The target was the protein component of ribonuclease P from Bacteroidota, and the starting design was a minibinder of 63 residues.

Target sequence: MRMGFGKNERLKSQKVLQSVFDNGKALTSYPLKFIYLPLPACKDSQSQVAVMVGKKKFKHAVKRNQIKRKIREAYRLNKHLIFNNIEGNYAFLILYIGDDLPSYETIESSVVSLINKFITVEKNENADS

Starting design: MSEYEFVLAMYREARERARAGDNSATARQLRRLVEPYDGGSPEEAARRILEDYDVEVIPANDQ

Folding the sequences together gives this model.
Amino acid sequence: MRMGFGKNERLKSQKVLQSVFDNGKALTSYPLKFIYLPLPACKDSQSQVAVMVGKKKFKHAVKRNQIKRKIREAYRLNKHLIFNNIEGNYAFLILYIGDDLPSYETIESSVVSLINKFITVEKNENADS
Amino acid sequence: MSEYEFVLAMYREARERARAGDNSATARQLRRLVEPYDGGSPEEAARRILEDYDVEVIPANDQ
């Protein structure tokens, strides 16, 4: 069975993916940004997740805690999408870039969108192995 | 892993990728996040990032 990518098709696909990242929305789903790093295979090989909220935009800890709690819950309910589809361990960084307190529905939609984008990128990288 | 340890590792990784000439979208995003904190030790950069951001490390296998 033939895999679907020739040399020229892989180059075009890499350019499209790179263009999406370079134009700012492949790993962004407002109000969240998602940054990931593969972890080396060592004794602490479990994936790590961190949530970050800027203090200058949200000076009150109560608001920052509400944002973090919503992101934590959305991740908890949807993390299976990552681990059911992706091998290896990663450091994930979820950065809140919104201007206002978000609804939970908005946060969960963004988390799911970012997880799906991440899976698409990583599955394409693994498609020719 | 503590929040400090995570941020320190993140800062070091961003610097390593920059030194290696990694221009991937991920490397650029990391660099933008951390480069305002360049100029001192990685430990000082991590402390300054934590002054500006709440950081919460979430267990990968949360109950």

Nothing here was measured: the structures, and every verdict on binding, came from computation.

The binder had three helices followed by a strand and a tail. It lay along the edge of the target's sheet, with D52, D54, E56 and I58 pairing backbone to backbone with target K55, V53, V51 and V49. D54 formed salt bridges with target K55, R64 and K68, and E56 with target R72. On the face of the sheet, F6 touched target A50, L30 met target I35 and L37, and L33, Y53 and V55 gathered around target M52.

Each design was compared with the parent sequence, meaning the best one so far. Residues belong to the binder unless marked as the target's.

## Design 1

F6A, L50F and A60G together came out behind in the prediction. F6 had rested on target Q48, A50 and A91, and alanine made no steady contact. F50 kept the backbone hydrogen bond to target K55, while G60 gained backbone bonds to target S47 and Y75. Losing the ring at position 6 may have outweighed those gains.

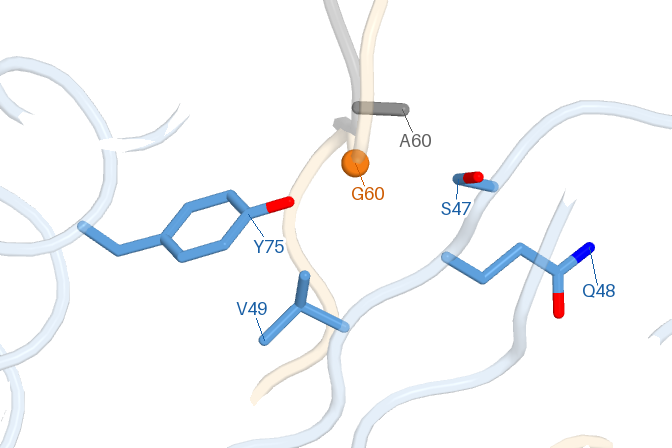
A60G near target S47, Q48, V49 and Y75, with the old side chain gray, the new one orange and target residues blue. The close-ups each come from a single predicted structure, whose polar contacts are dashed; some don't hold up in repeat predictions, and the text doesn't count them.

## Design 2

With E16A and I58Y, the binder was predicted to bind more tightly. Position 16 made no steady contact either way. Tyrosine kept isoleucine's backbone pairing and its packing on target V49, V51, R72 and Y75. Elsewhere, M10 reached target L37 and L50 lost its bond to target K55. These contacts did not clearly explain the gain. Both mutations entered the parent sequence.

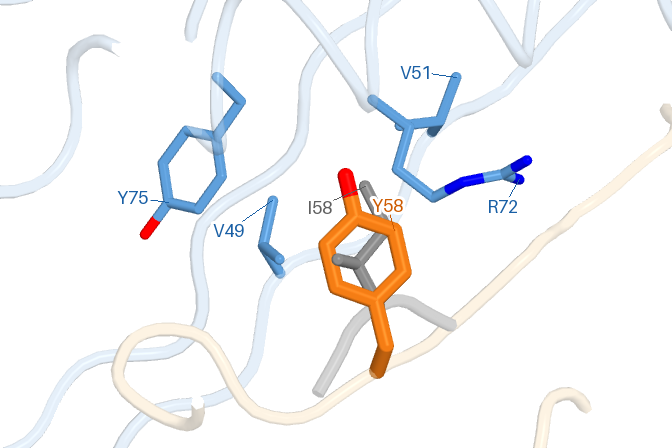
I58Y beside target V49, V51, R72 and Y75.

## Design 3

The calculation disfavored R17F, Q29A, Y58E and P59D. F17 gained packing on target F21 and L37, and D59 hydrogen-bonded to target Q48. But A29 gave up glutamine's bond to target T28, and E58 no longer packed on target V51, R72 or Y75. A carboxylate probably suited that partly nonpolar site poorly.

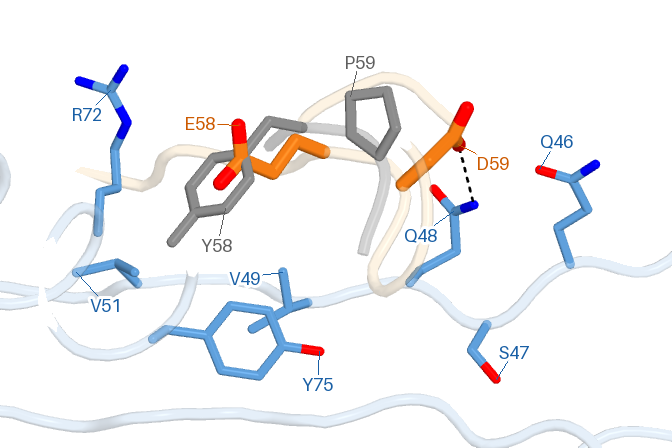
Y58E and P59D along target Q46 to V49, with target V51, R72 and Y75.

## Design 4

F6V, L30I and E56N gave weaker predicted binding. Valine only grazed target A50, where phenylalanine had covered target A50, A91 and L93. I30 kept leucine's partners. N56 traded the salt bridge with target R72 for a hydrogen bond to target K68. Either the lost ring or the lost charge could have been responsible.

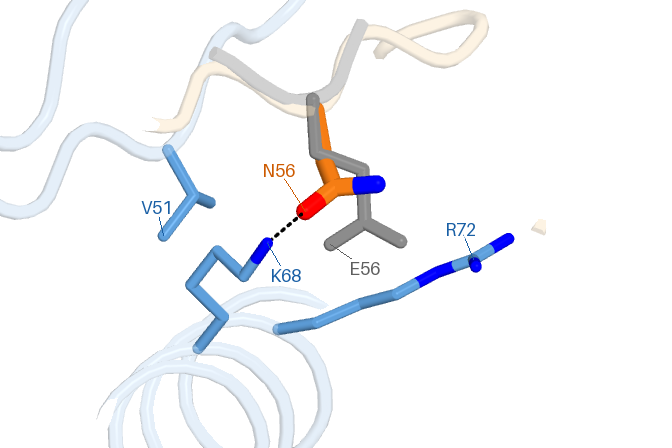
E56N with target V51, K68 and R72.

## Design 5

F6D, M10Y, E56K and Y58Q fell far behind in the prediction. No reliable pose emerged, so the new contacts were unknown. The mutations put a charge in place of F6's nonpolar ring and a lysine where E56 had paired with target R72, both plausible liabilities. They also replaced the side chains packed on target L37 and Y75.

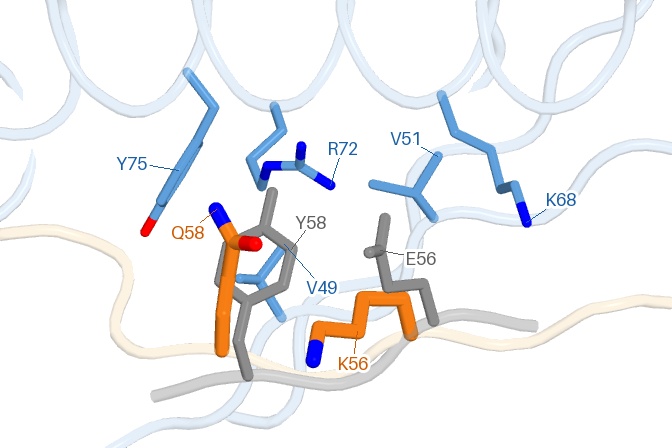
Y58Q and E56K laid onto the earlier design's pose, near target V49, V51, K68, R72 and Y75.

## Design 6

A25S, Q29E, Y58F and N61R came out ahead in the prediction. Serine's small polar side chain hydrogen-bonded to the backbone of target A26, which alanine had simply touched. E29 exchanged its bond to target T28 for a salt bridge with target K33. F58 kept tyrosine's contacts, and R61, like asparagine, lay on target F83. The new polar pairings may have helped, though none was tested alone. All four mutations were carried forward.

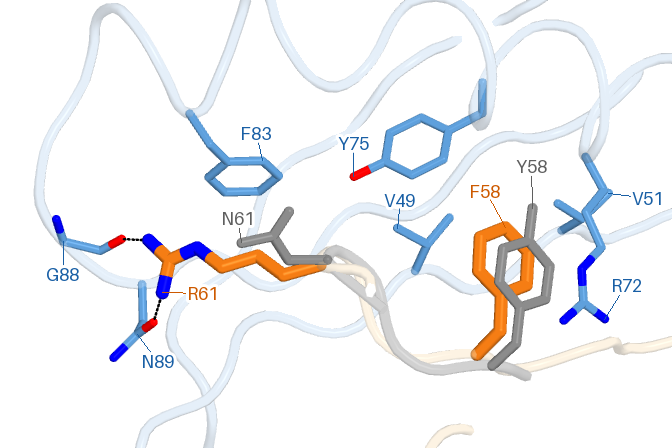
Y58F and N61R among target V49, V51, R72, Y75, F83, G88 and N89.

## Design 7

T26N and Y53Q left predicted binding about unchanged. Position 26 switched its hydrogen bonding from the backbone of target G24, K25 and A26 to that of target Y36. Q53 largely lost tyrosine's packing on target M52, G54 and L95, while L33 moved onto target L95. Gains and losses may have cancelled, and the parent sequence stayed.

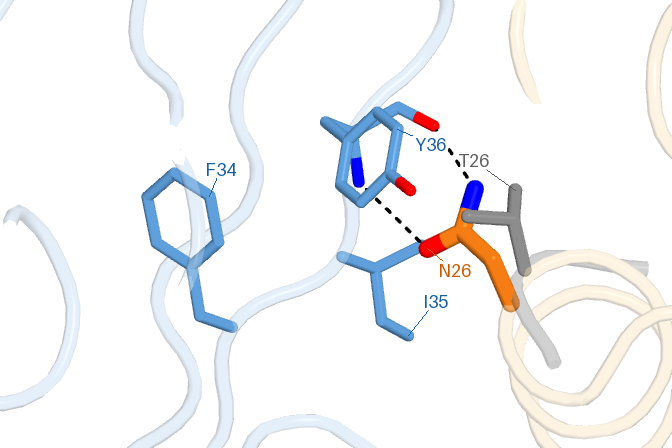
T26N near target F34, I35 and Y36, with the old binder laid onto the new pose.

## Design 8

D54K with F58Y was strongly disfavored by the calculation. K54 kept its backbone pairing but lost the salt bridges to target K55, R64 and K68. Tyrosine matched phenylalanine's contacts and had served in an earlier parent sequence, so the likelier cause was a positive charge placed among positive charges.

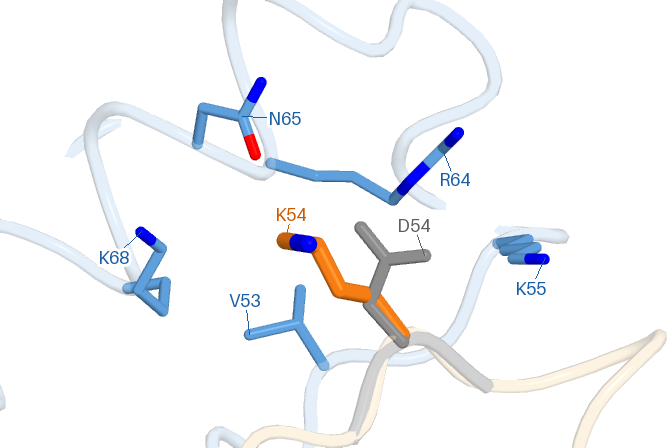
D54K facing target V53, K55, R64, N65 and K68.

## Design 9

The design carrying A20S, F58E, A60P and R61D was predicted to bind far more weakly. The pose shifted. E58 gained a salt bridge with target R72 but lost target V51 and Y75. Proline, which has no backbone NH, lost alanine's bonds to target S47 and Y75, and D61 left target F83. Position 20 stayed out of contact, so the loosened tail seemed the likely problem.

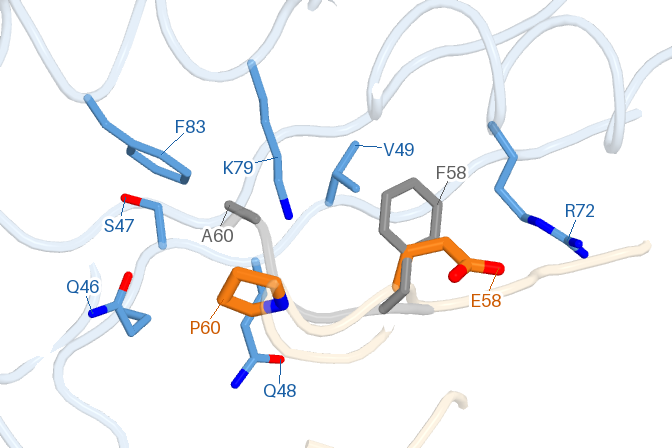
F58E and A60P near target Q46 to V49, R72, K79 and F83.

## Design 10

Predicted binding weakened with R17M, N23F, E29L and F58I. Neither M17 nor F23 held a steady contact. L29 packed on target K33 and I35 but could not form glutamate's salt bridge. I58 lost target V51, and A60 lost its backbone pairing with target S47. The cost could not be assigned to one mutation.

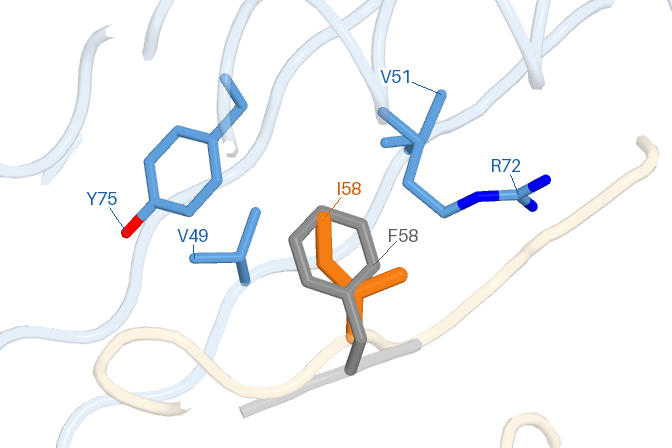
F58I beside target V49, V51, R72 and Y75.

## Design 11

M10I, D22A, L33V and E56D finished behind the parent sequence in the prediction. Positions 10 and 33 both left target M52, while A22 made little contact. D56 kept the charge and backbone pairing but lost the salt bridge to target R72, suggesting that aspartate was too short to reach.

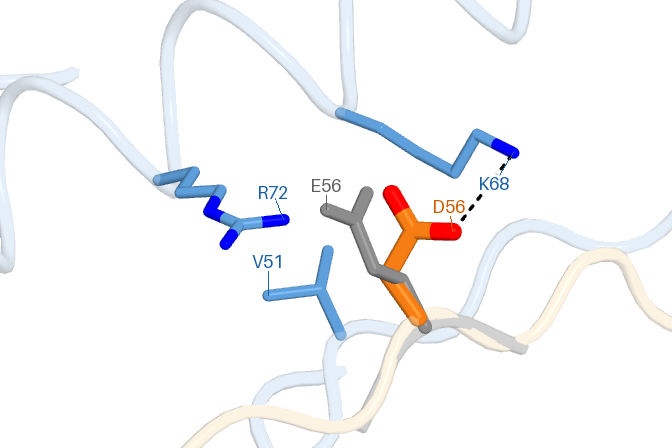
E56D with target V51, K68 and R72.

## Design 12

The calculation heavily disfavored F6E, R32Q and R61F. Q32 removed a positive charge near target K33, and F61 spread its packing to target S47 and I82 as well as F83. Both looked helpful, but E6 lost the ring's contacts with target A50 and A91. A charge on that nonpolar patch probably cost more.

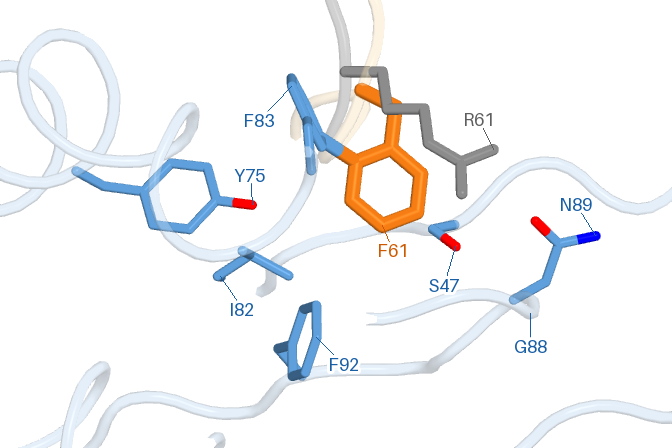
R61F among target S47, Y75, I82, F83, G88, N89 and F92.

## Design 13

S25E and F58V were predicted to weaken binding greatly. Glutamate touched target A26 but lost serine's hydrogen bond to its backbone. Valine held on to target V49 and R72 while losing target V51 and Y75. This pair alone could not show which loss mattered.

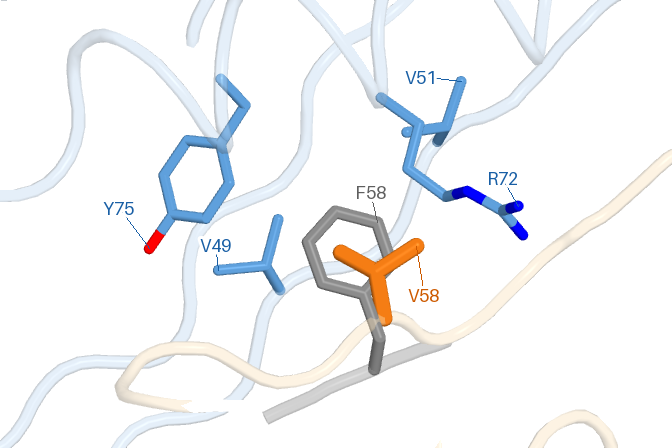
F58V beside target V49, V51, R72 and Y75.

## Design 14

M10L, T26E and D54L came out far behind in the prediction. L10 moved from target M52 to L93, and E26 lost threonine's bonds to the target backbone. L54 still packed on target R64 and K68 but formed no salt bridges. As with lysine, this suggested that the basic cluster needed an acidic partner.

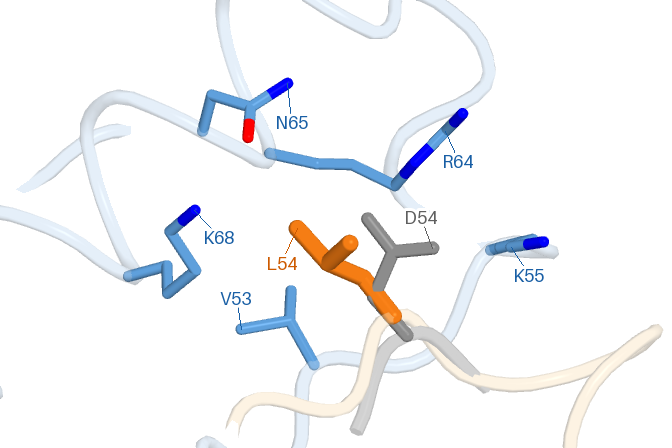
D54L facing target V53, K55, R64, N65 and K68.

## Design 15

The conservative pair L50I and E51D was disfavored by the calculation. I50 kept its backbone hydrogen bond to target K55, but D51 lost the one that E51 had made. Because that bond came from the main chain, the mutations may have subtly reshaped the end of the third helix.

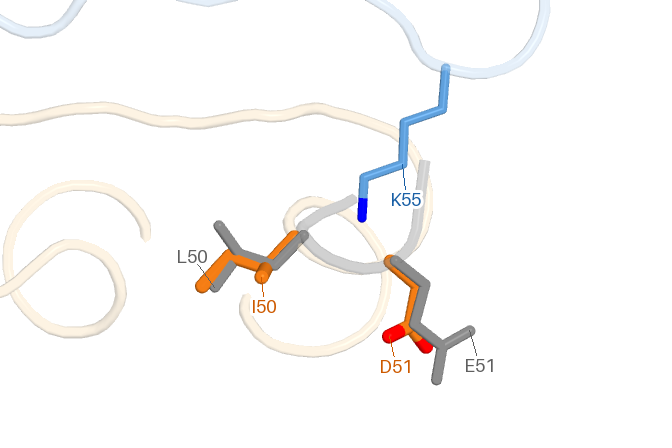
L50I and E51D beside target K55.

## Design 16

T26A, E51V and F58V were predicted to tighten binding. A26 packed on target G24 and K25 in place of threonine's hydrogen bonds, and V51 kept the backbone bond to target K55. V58 again lost target V51 and Y75. Elsewhere, E29 gained target I35 and R61 a backbone bond to target K79, though A60 lost its pairing with target S47.

The source of the gain was unclear, but valine was evidently tolerable at position 58, which pointed to S25E as the likelier liability in design 13. All three mutations joined the parent sequence.

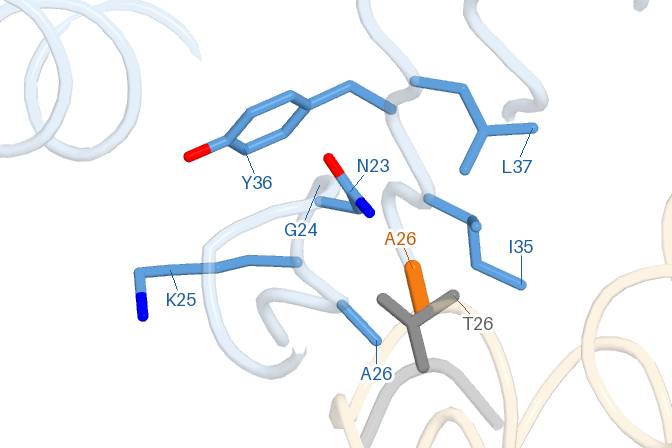
T26A near target N23 to A26 and I35 to L37.

## Design 17

With M1T, D22L and S25L, predicted binding fell sharply. T1 lost methionine's contact with target Q48, and L22 made no steady contact. L25 could not hydrogen-bond to target A26 and only brushed it, while R17 lost its bond to target N23. Again, a larger residue seemed ill suited to position 25.

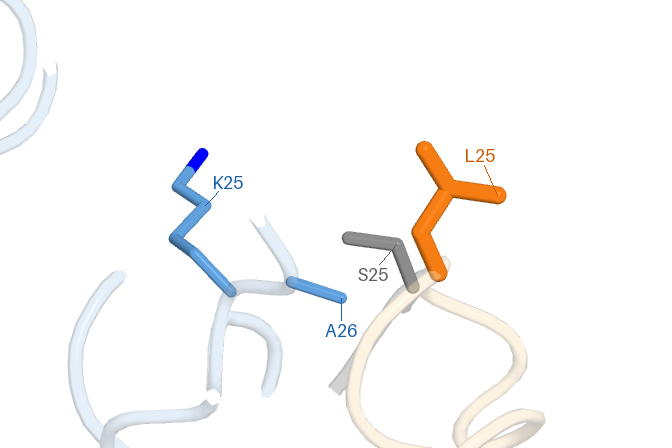
S25L beside target K25 and A26.

## Design 18

R17L, S25V and R61D were predicted to bind much more weakly. L17 lost the hydrogen bond to target N23, V25 lost the one to target A26, and D61 lost its contacts with target K79 and F83. The helices and the tail both gave up contacts, so the cost may have been shared.

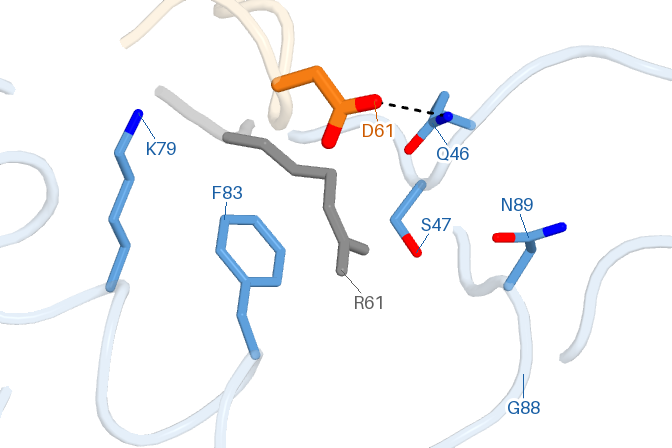
R61D near target Q46, S47, K79, F83, G88 and N89.

## The final design

Design 16 was the best overall, with a confidently modelled interface and far better predicted binding than the start. It carried E16A, A25S, T26A, Q29E, E51V, I58V and N61R.

Final sequence: MSEYEFVLAMYREARARARAGDNSSAARELRRLVEPYDGGSPEEAARRILVDYDVEVVPARDQ

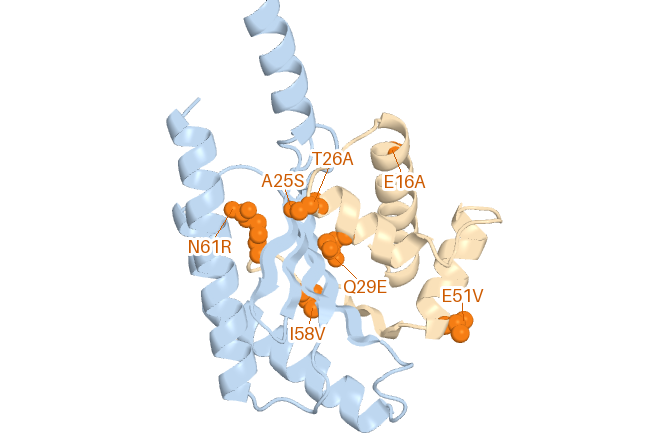
The final complex, with the target pale blue, the binder pale orange and side chains that differ from the start as orange spheres.

## What the target wanted

Because mutations came in groups, these preferences were inferences. The predictions favored a strand paired with the target's sheet edge from V49 to K55, with acids facing the neighboring basic residues: aspartate at 54 for target K55, R64 and K68, and the longer glutamate at 56 for target R72.

On the sheet's face, they favored phenylalanine at 6 over target A50, with nonpolar M10, L30 and L33 covering target I35, L37 and M52. They also favored a small serine at 25, bonded to the backbone of target A26, and glutamate at 29, paired with target K33. Position 58 accepted nonpolar or aromatic side chains, from valine to tyrosine, against target V49. In the tail, the favored designs kept A60, with R61 on target F83.

The changes to avoid, going by the predictions, were removing the acids at 54 and 56, shrinking or charging position 6, enlarging position 25, and placing glutamate or glutamine at 58, proline at 60 or aspartate at 61.